Client: The target is a co-chaperone DjlA N-terminal domain-containing protein from Alphaproteobacteria.

Target sequence: MSGLLSSLTNAYQEMLERHRNLPFLKAVMASSAIMAIADGEVTFNERVRIDQILETLDKLAVFDPHEGVDLFNDYIEGIKENSAAGHERCWEDIHAAVEDIETAALMLRICLAICASDGEVNLPEQIAVVTLCSRLGVEPKDCGLYTDLTAEEFLAQSIKQP

Starting minibinder sequence: SNEEKKYVKKEAKILMEDLKVLKKKIIELIKKADPDQQEKLESIKAEVDALMFILVNNELNVDDIEQIRDDYEEQDEFVDEVEEEIEAEQ

Consultant: None of these binders has been made or tested, so every structure and binding effect here is a prediction.

Client: How does Glu39Gln/Leu51Asp in the binder affect the thermodynamic favourability of binding?

Consultant: It is predicted to fall sharply, so the starting design remains our template, the best so far. Both swaps sit on the binder's second helix. Glu39 forms a salt bridge with the target's Arg135, which neutral Gln gives up. Leu51 rests against the target's Ile127, whereas Asp hardly reaches it, and binder Ile54 loses that contact too. A charge probably suits this greasy patch poorly, but either swap could be responsible.

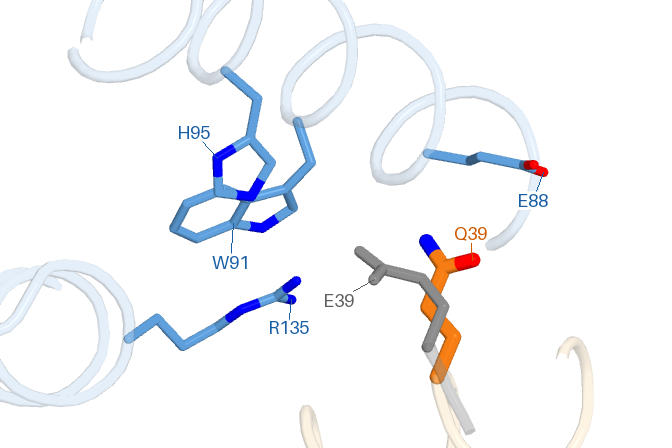
Glu39Gln near target Glu88, Trp91, His95 and Arg135, with the old side chain gray, the new one orange and target residues blue. Dashes in these pictures mark polar contacts in a single prediction; the discussion ignores those that don't recur across predictions.

Client: How does the Asp64Gln variant bind compared with the template?

Consultant: More tightly, by prediction, and it becomes the template. Position 64, on the third helix, lies against the target's Leu123 before and after. The contacts don't explain the gain, though a neutral amide may be a better neighbour for leucine than a carboxylate.

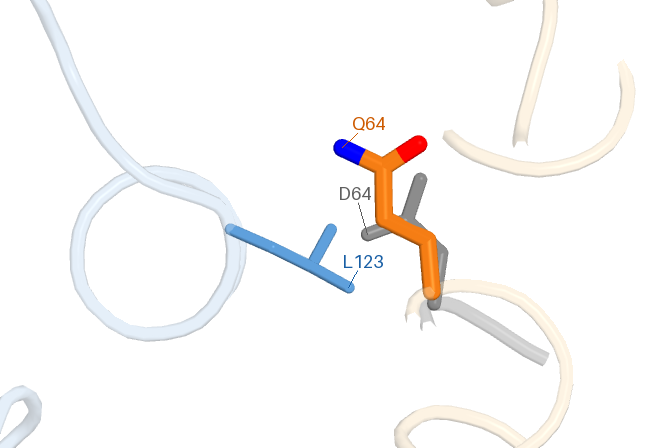
Asp64Gln beside target Leu123.

Client: In which direction does Ala50Val/Ile54Val shift affinity?

Consultant: Steeply downward, with no reliable binding arrangement predicted, so neither is kept. In the template's second helix, Ala50 nestles against target Val130 and Thr131, and Ile54 against Gln126 and Ile127. Valine might crowd the first site or underfill the second, and it favours helices less than alanine does.

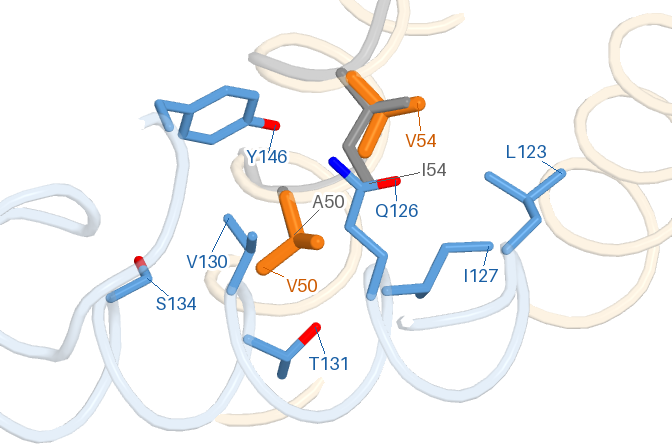
Ala50Val/Ile54Val laid onto the template's pose, with target residues including Gln126, Ile127, Val130 and Thr131.

Client: Would Phe53Lys/Gln64Tyr hurt how the binder sticks?

Consultant: Yes, it's predicted to hurt badly, leaving no trustworthy model of the complex, and the template stands. Phe53, on the second helix, fits against the target's Val130, Pro140 and Tyr146. Lysine would replace that ring with a flexible, charged chain in largely nonpolar surroundings. That is a plausible cause, but the bulkier Tyr64 beside target Leu123 could contribute.

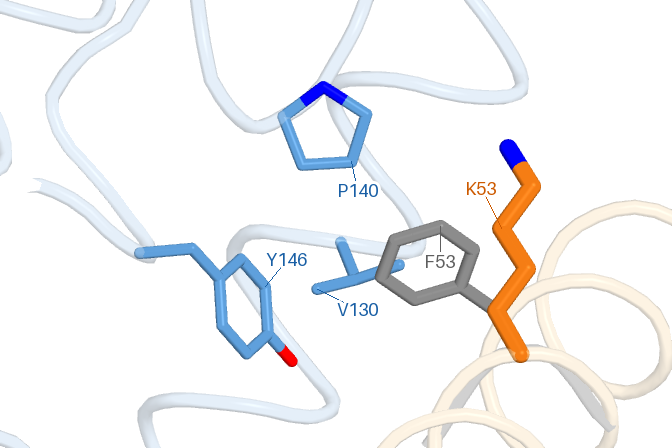
Phe53Lys laid onto the template's pose, with target Val130, Pro140 and Tyr146.

Client: Quick check on Glu39Gln/Asp71Phe: gain, loss or wash?

Consultant: A large predicted loss, so both are dropped. On the third helix, Asp71 only grazes target Ile127, while Phe settles against it and Pro124. However, the Arg135 salt bridge disappears again, binder Glu47 leaves Ile127, and binder Asn57 leaves target Tyr146. Gln39 appears in both this pair and the one with Asp51, which makes it a suspect, but it isn't isolated.

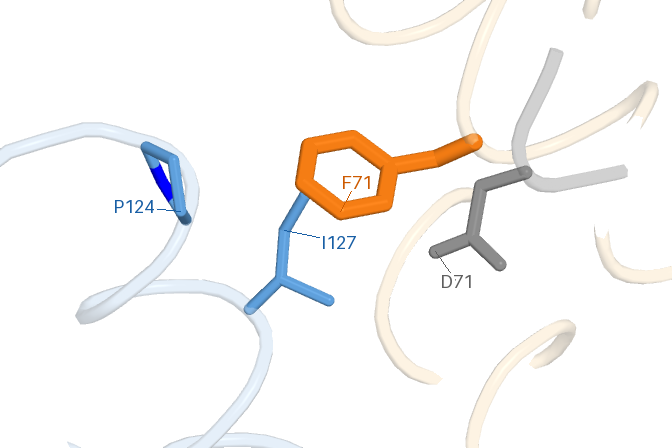
Asp71Phe beside target Pro124 and Ile127.

Client: What is the binding consequence of Ser43Gly/Phe53Tyr?

Consultant: Improvement, as modelled, and the pair joins the template. On the second helix, Ser43 brushes target Arg135, and Gly brushes both that and Thr131. Tyr53 keeps phenylalanine's partners, Val130, Pro140 and Tyr146, consistent with that site suiting an aromatic ring. Binder Asn57 loses its contact with Tyr146. These contacts don't account for the gain or show which swap supplies it.

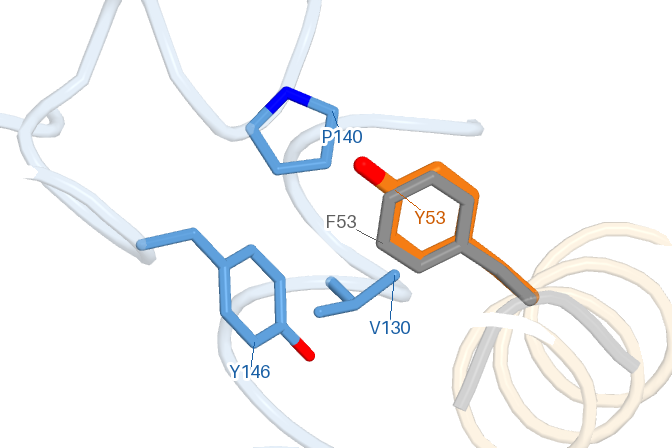
Phe53Tyr among target Val130, Pro140 and Tyr146.

Client: What does Glu39Asp/Glu47Arg do to the favourability of binding?

Consultant: It goes up in the predictions, and both swaps carry forward. Asp39 is shorter but preserves the salt bridge to target Arg135. Arg47, also on the second helix, reverses the charge yet still leans on target Ile127, presumably through its hydrocarbon stem. Further along, binder Asn57 and Asn58 both come to rest against target Tyr146. The helix may be better seated, though the credit belongs to the pair.

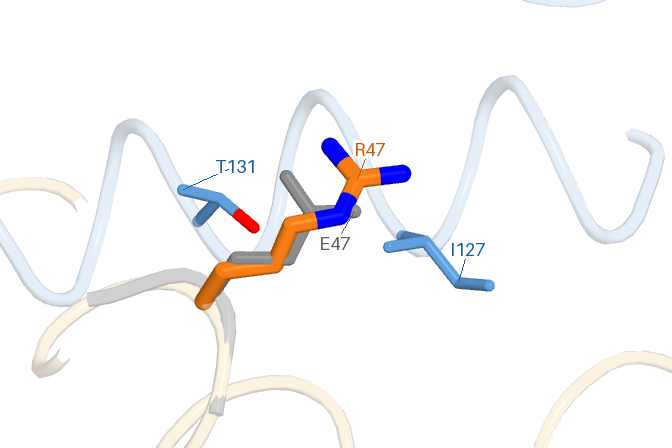
Glu47Arg near target Ile127 and Thr131.

Client: How does Ala50Ser/Ile54Tyr bind compared with the template?

Consultant: Far more weakly, with no dependable complex predicted, so it is set aside. Serine would bring a hydroxyl to Ala50's spot against target Val130 and Thr131. Tyrosine would put a large ring where Ile54 now meets Gln126, Ile127 and Val130. Either could spoil a close nonpolar fit.

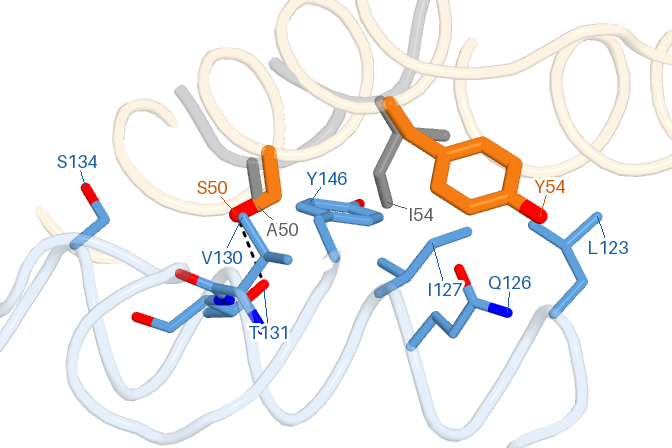
Ala50Ser/Ile54Tyr with target residues including Gln126, Ile127, Val130 and Thr131.

Client: Which way does Arg47Met move affinity?

Consultant: Predicted affinity drops a long way, so Arg47 stays. Methionine still contacts target Ile127, while binder Asn58 no longer lies flush against target Tyr146. That hardly explains so large a drop. Both glutamate and arginine appear in templates here, so a charged, water-friendly tip may matter, and a greasier chain is evidently not enough.

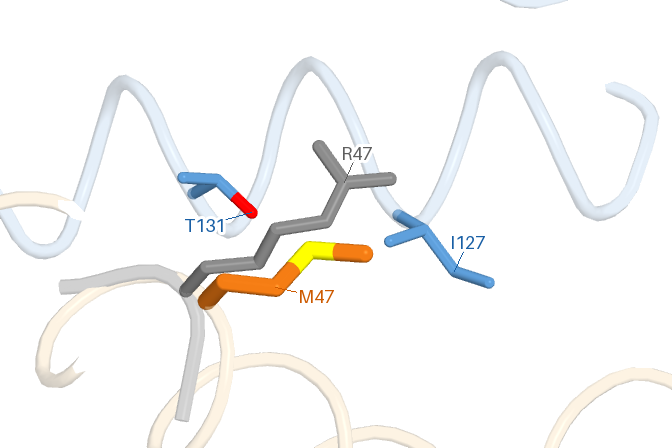
Arg47Met near target Ile127 and Thr131.

Client: Would Ala33Gly/Gln67Tyr hurt binding?

Consultant: No, the predictions show no real effect, and the template is unchanged. Position 33 is in a loop and makes no lasting target contact either way. On the third helix, Gln67 meets target Leu123, and Tyr extends to Pro124 and Ile127 as well, while binder Asn57 loses Tyr146. Covering more surface brings no net benefit in this pair.

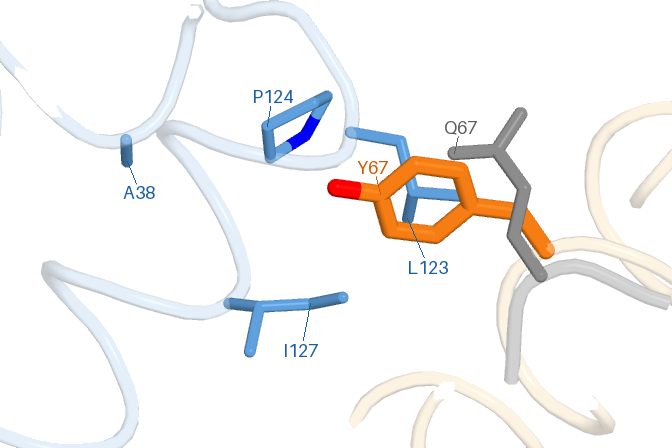
Gln67Tyr with target Ala38, Leu123, Pro124 and Ile127.

Client: Lys6Ala/Asp70Ala: gain, loss or wash?

Consultant: A predicted wash, and neither is adopted. Lys6 on the first helix and Asp70 on the third have no persistent contact with the target, nor do the alanines. That is probably why removing these charges matters so little.

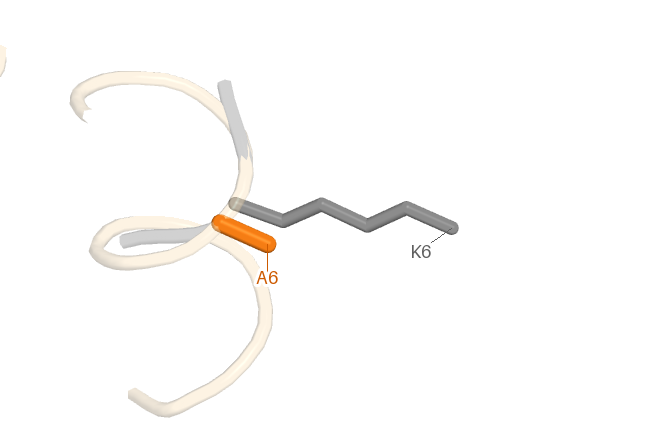
Lys6Ala, with no target residue close enough to be drawn.

Client: What effect does Asp39Trp/Asp49Glu have?

Consultant: None to speak of, as computed, so the template holds. Trp39 gives up the salt bridge but lies against target Glu88, Trp91 and Arg135. On the same helix, Asp49 only skims target Ser134, whereas the longer Glu hydrogen-bonds to it. These new interactions may offset the lost charge pair. The bridge therefore looks replaceable, although Gln39, which makes no lasting contact, offers nothing in its place.

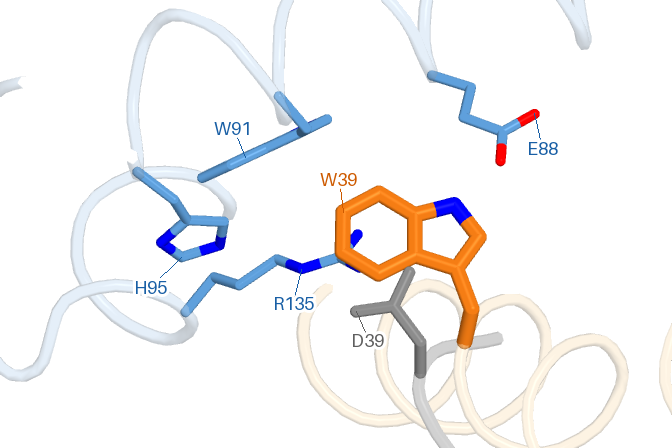
Asp39Trp near target Glu88, Trp91, His95 and Arg135.

Client: How does Ile54Thr affect the favourability of binding?

Consultant: It is predicted to go down, so Ile54 stays. Isoleucine spans target Gln126, Ile127 and Val130, but the smaller, more polar threonine keeps only Ile127. Binder Ala50 picks up Ile127, yet Asn58 loses its hydrogen bond and packing with target Tyr146, and Gln67 leaves target Leu123. With the valine and tyrosine pairs also faring poorly, isoleucine's size and shape seem to help seat the surrounding interface.

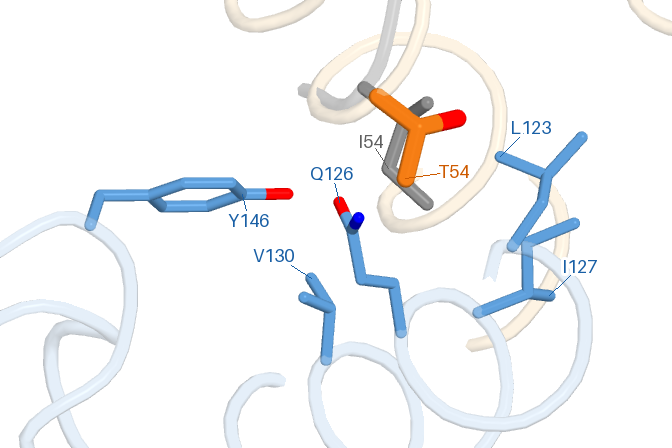
Ile54Thr with target Leu123, Gln126, Ile127, Val130 and Tyr146.

Client: How does Asp39Glu/Asn58Ser bind compared with the template?

Consultant: It is expected to bind about as well, and we keep the template. Either acid at 39 pairs with target Arg135. Asn58, in the loop after the second helix, hydrogen-bonds to target Gln126 and Tyr146 and rests on that tyrosine. The shorter serine retains only the Gln126 bond, so the link from 58 to Tyr146 seems dispensable, at least alongside Glu39.

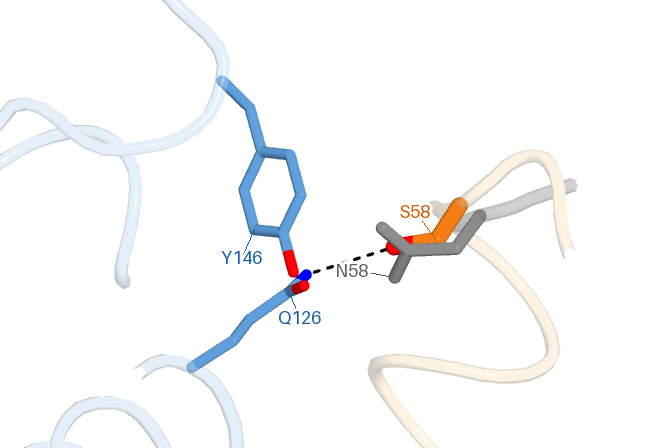
Asn58Ser beside target Gln126 and Tyr146.

Client: In which direction does Ala50Tyr shift affinity?

Consultant: Sharply downward, with no credible bound arrangement predicted, so Ala50 stays. Its methyl group sits against target Val130 and Thr131, where there is probably no room for a ring. This swap stands alone, showing that a change at 50 can by itself disrupt the modelled complex.

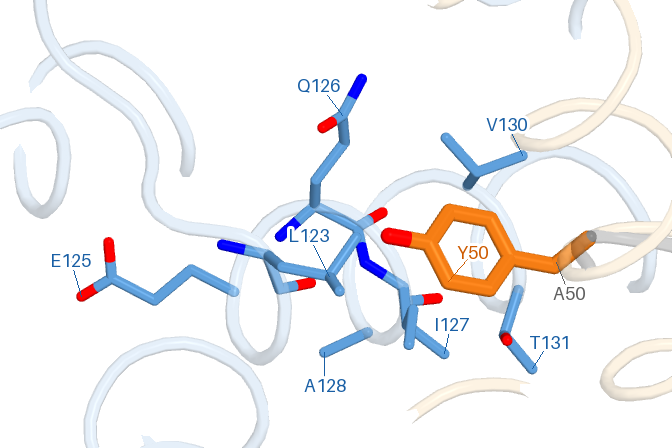
Ala50Tyr laid onto the template's pose, with target residues including Ile127, Val130 and Thr131.

Client: Which design comes out best overall?

Consultant: The template carrying Glu39Asp/Ser43Gly/Glu47Arg/Phe53Tyr/Asp64Gln. It is predicted to bind far better than the starting design, and its interface is modelled with confidence.

Its sequence is: SNEEKKYVKKEAKILMEDLKVLKKKIIELIKKADPDQQDKLEGIKARVDALMYILVNNELNVDQIEQIRDDYEEQDEFVDEVEEEIEAEQ

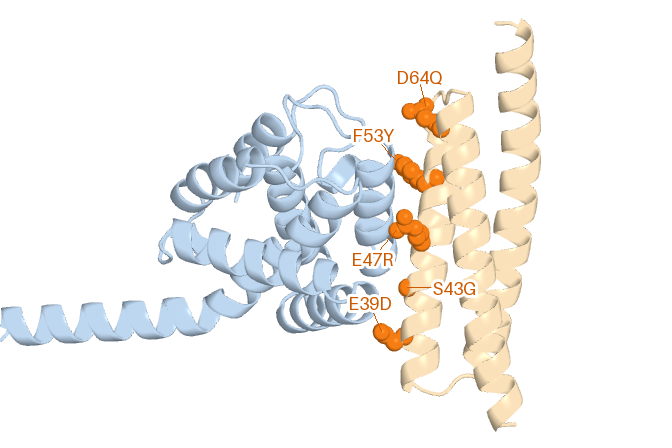
The whole final complex, with the target pale blue, the binder pale orange and side chains that differ from the start as orange spheres.

Client: So what does this target want from a binder?

Consultant: The predictions favour a helix fitted closely along the target's Gln126, Ile127, Val130 and Thr131. At its centre, they favour small Ala50, nonpolar Leu51 and Ile54, and an aromatic ring at 53 facing target Val130, Pro140 and Tyr146.

Around that core, they favour arginine over methionine at 47, and an acid at 39 for target Arg135, which binder Ala46 also contacts. Tryptophan at 39 is tolerated together with Glu49. Asn57 rests on target Tyr146, a small polar residue at 58 hydrogen-bonds to target Gln126, and neutral Gln64 and Gln67 cover target Leu123.

The clearest things to avoid are bulk at 50, threonine at 54 and methionine at 47. Gln39, Asp51, Lys53 and the other replacements at 50 and 54 also look risky, though that evidence comes only from paired swaps. Added aromatic contact from the third helix brings no predicted gain in the pairs considered.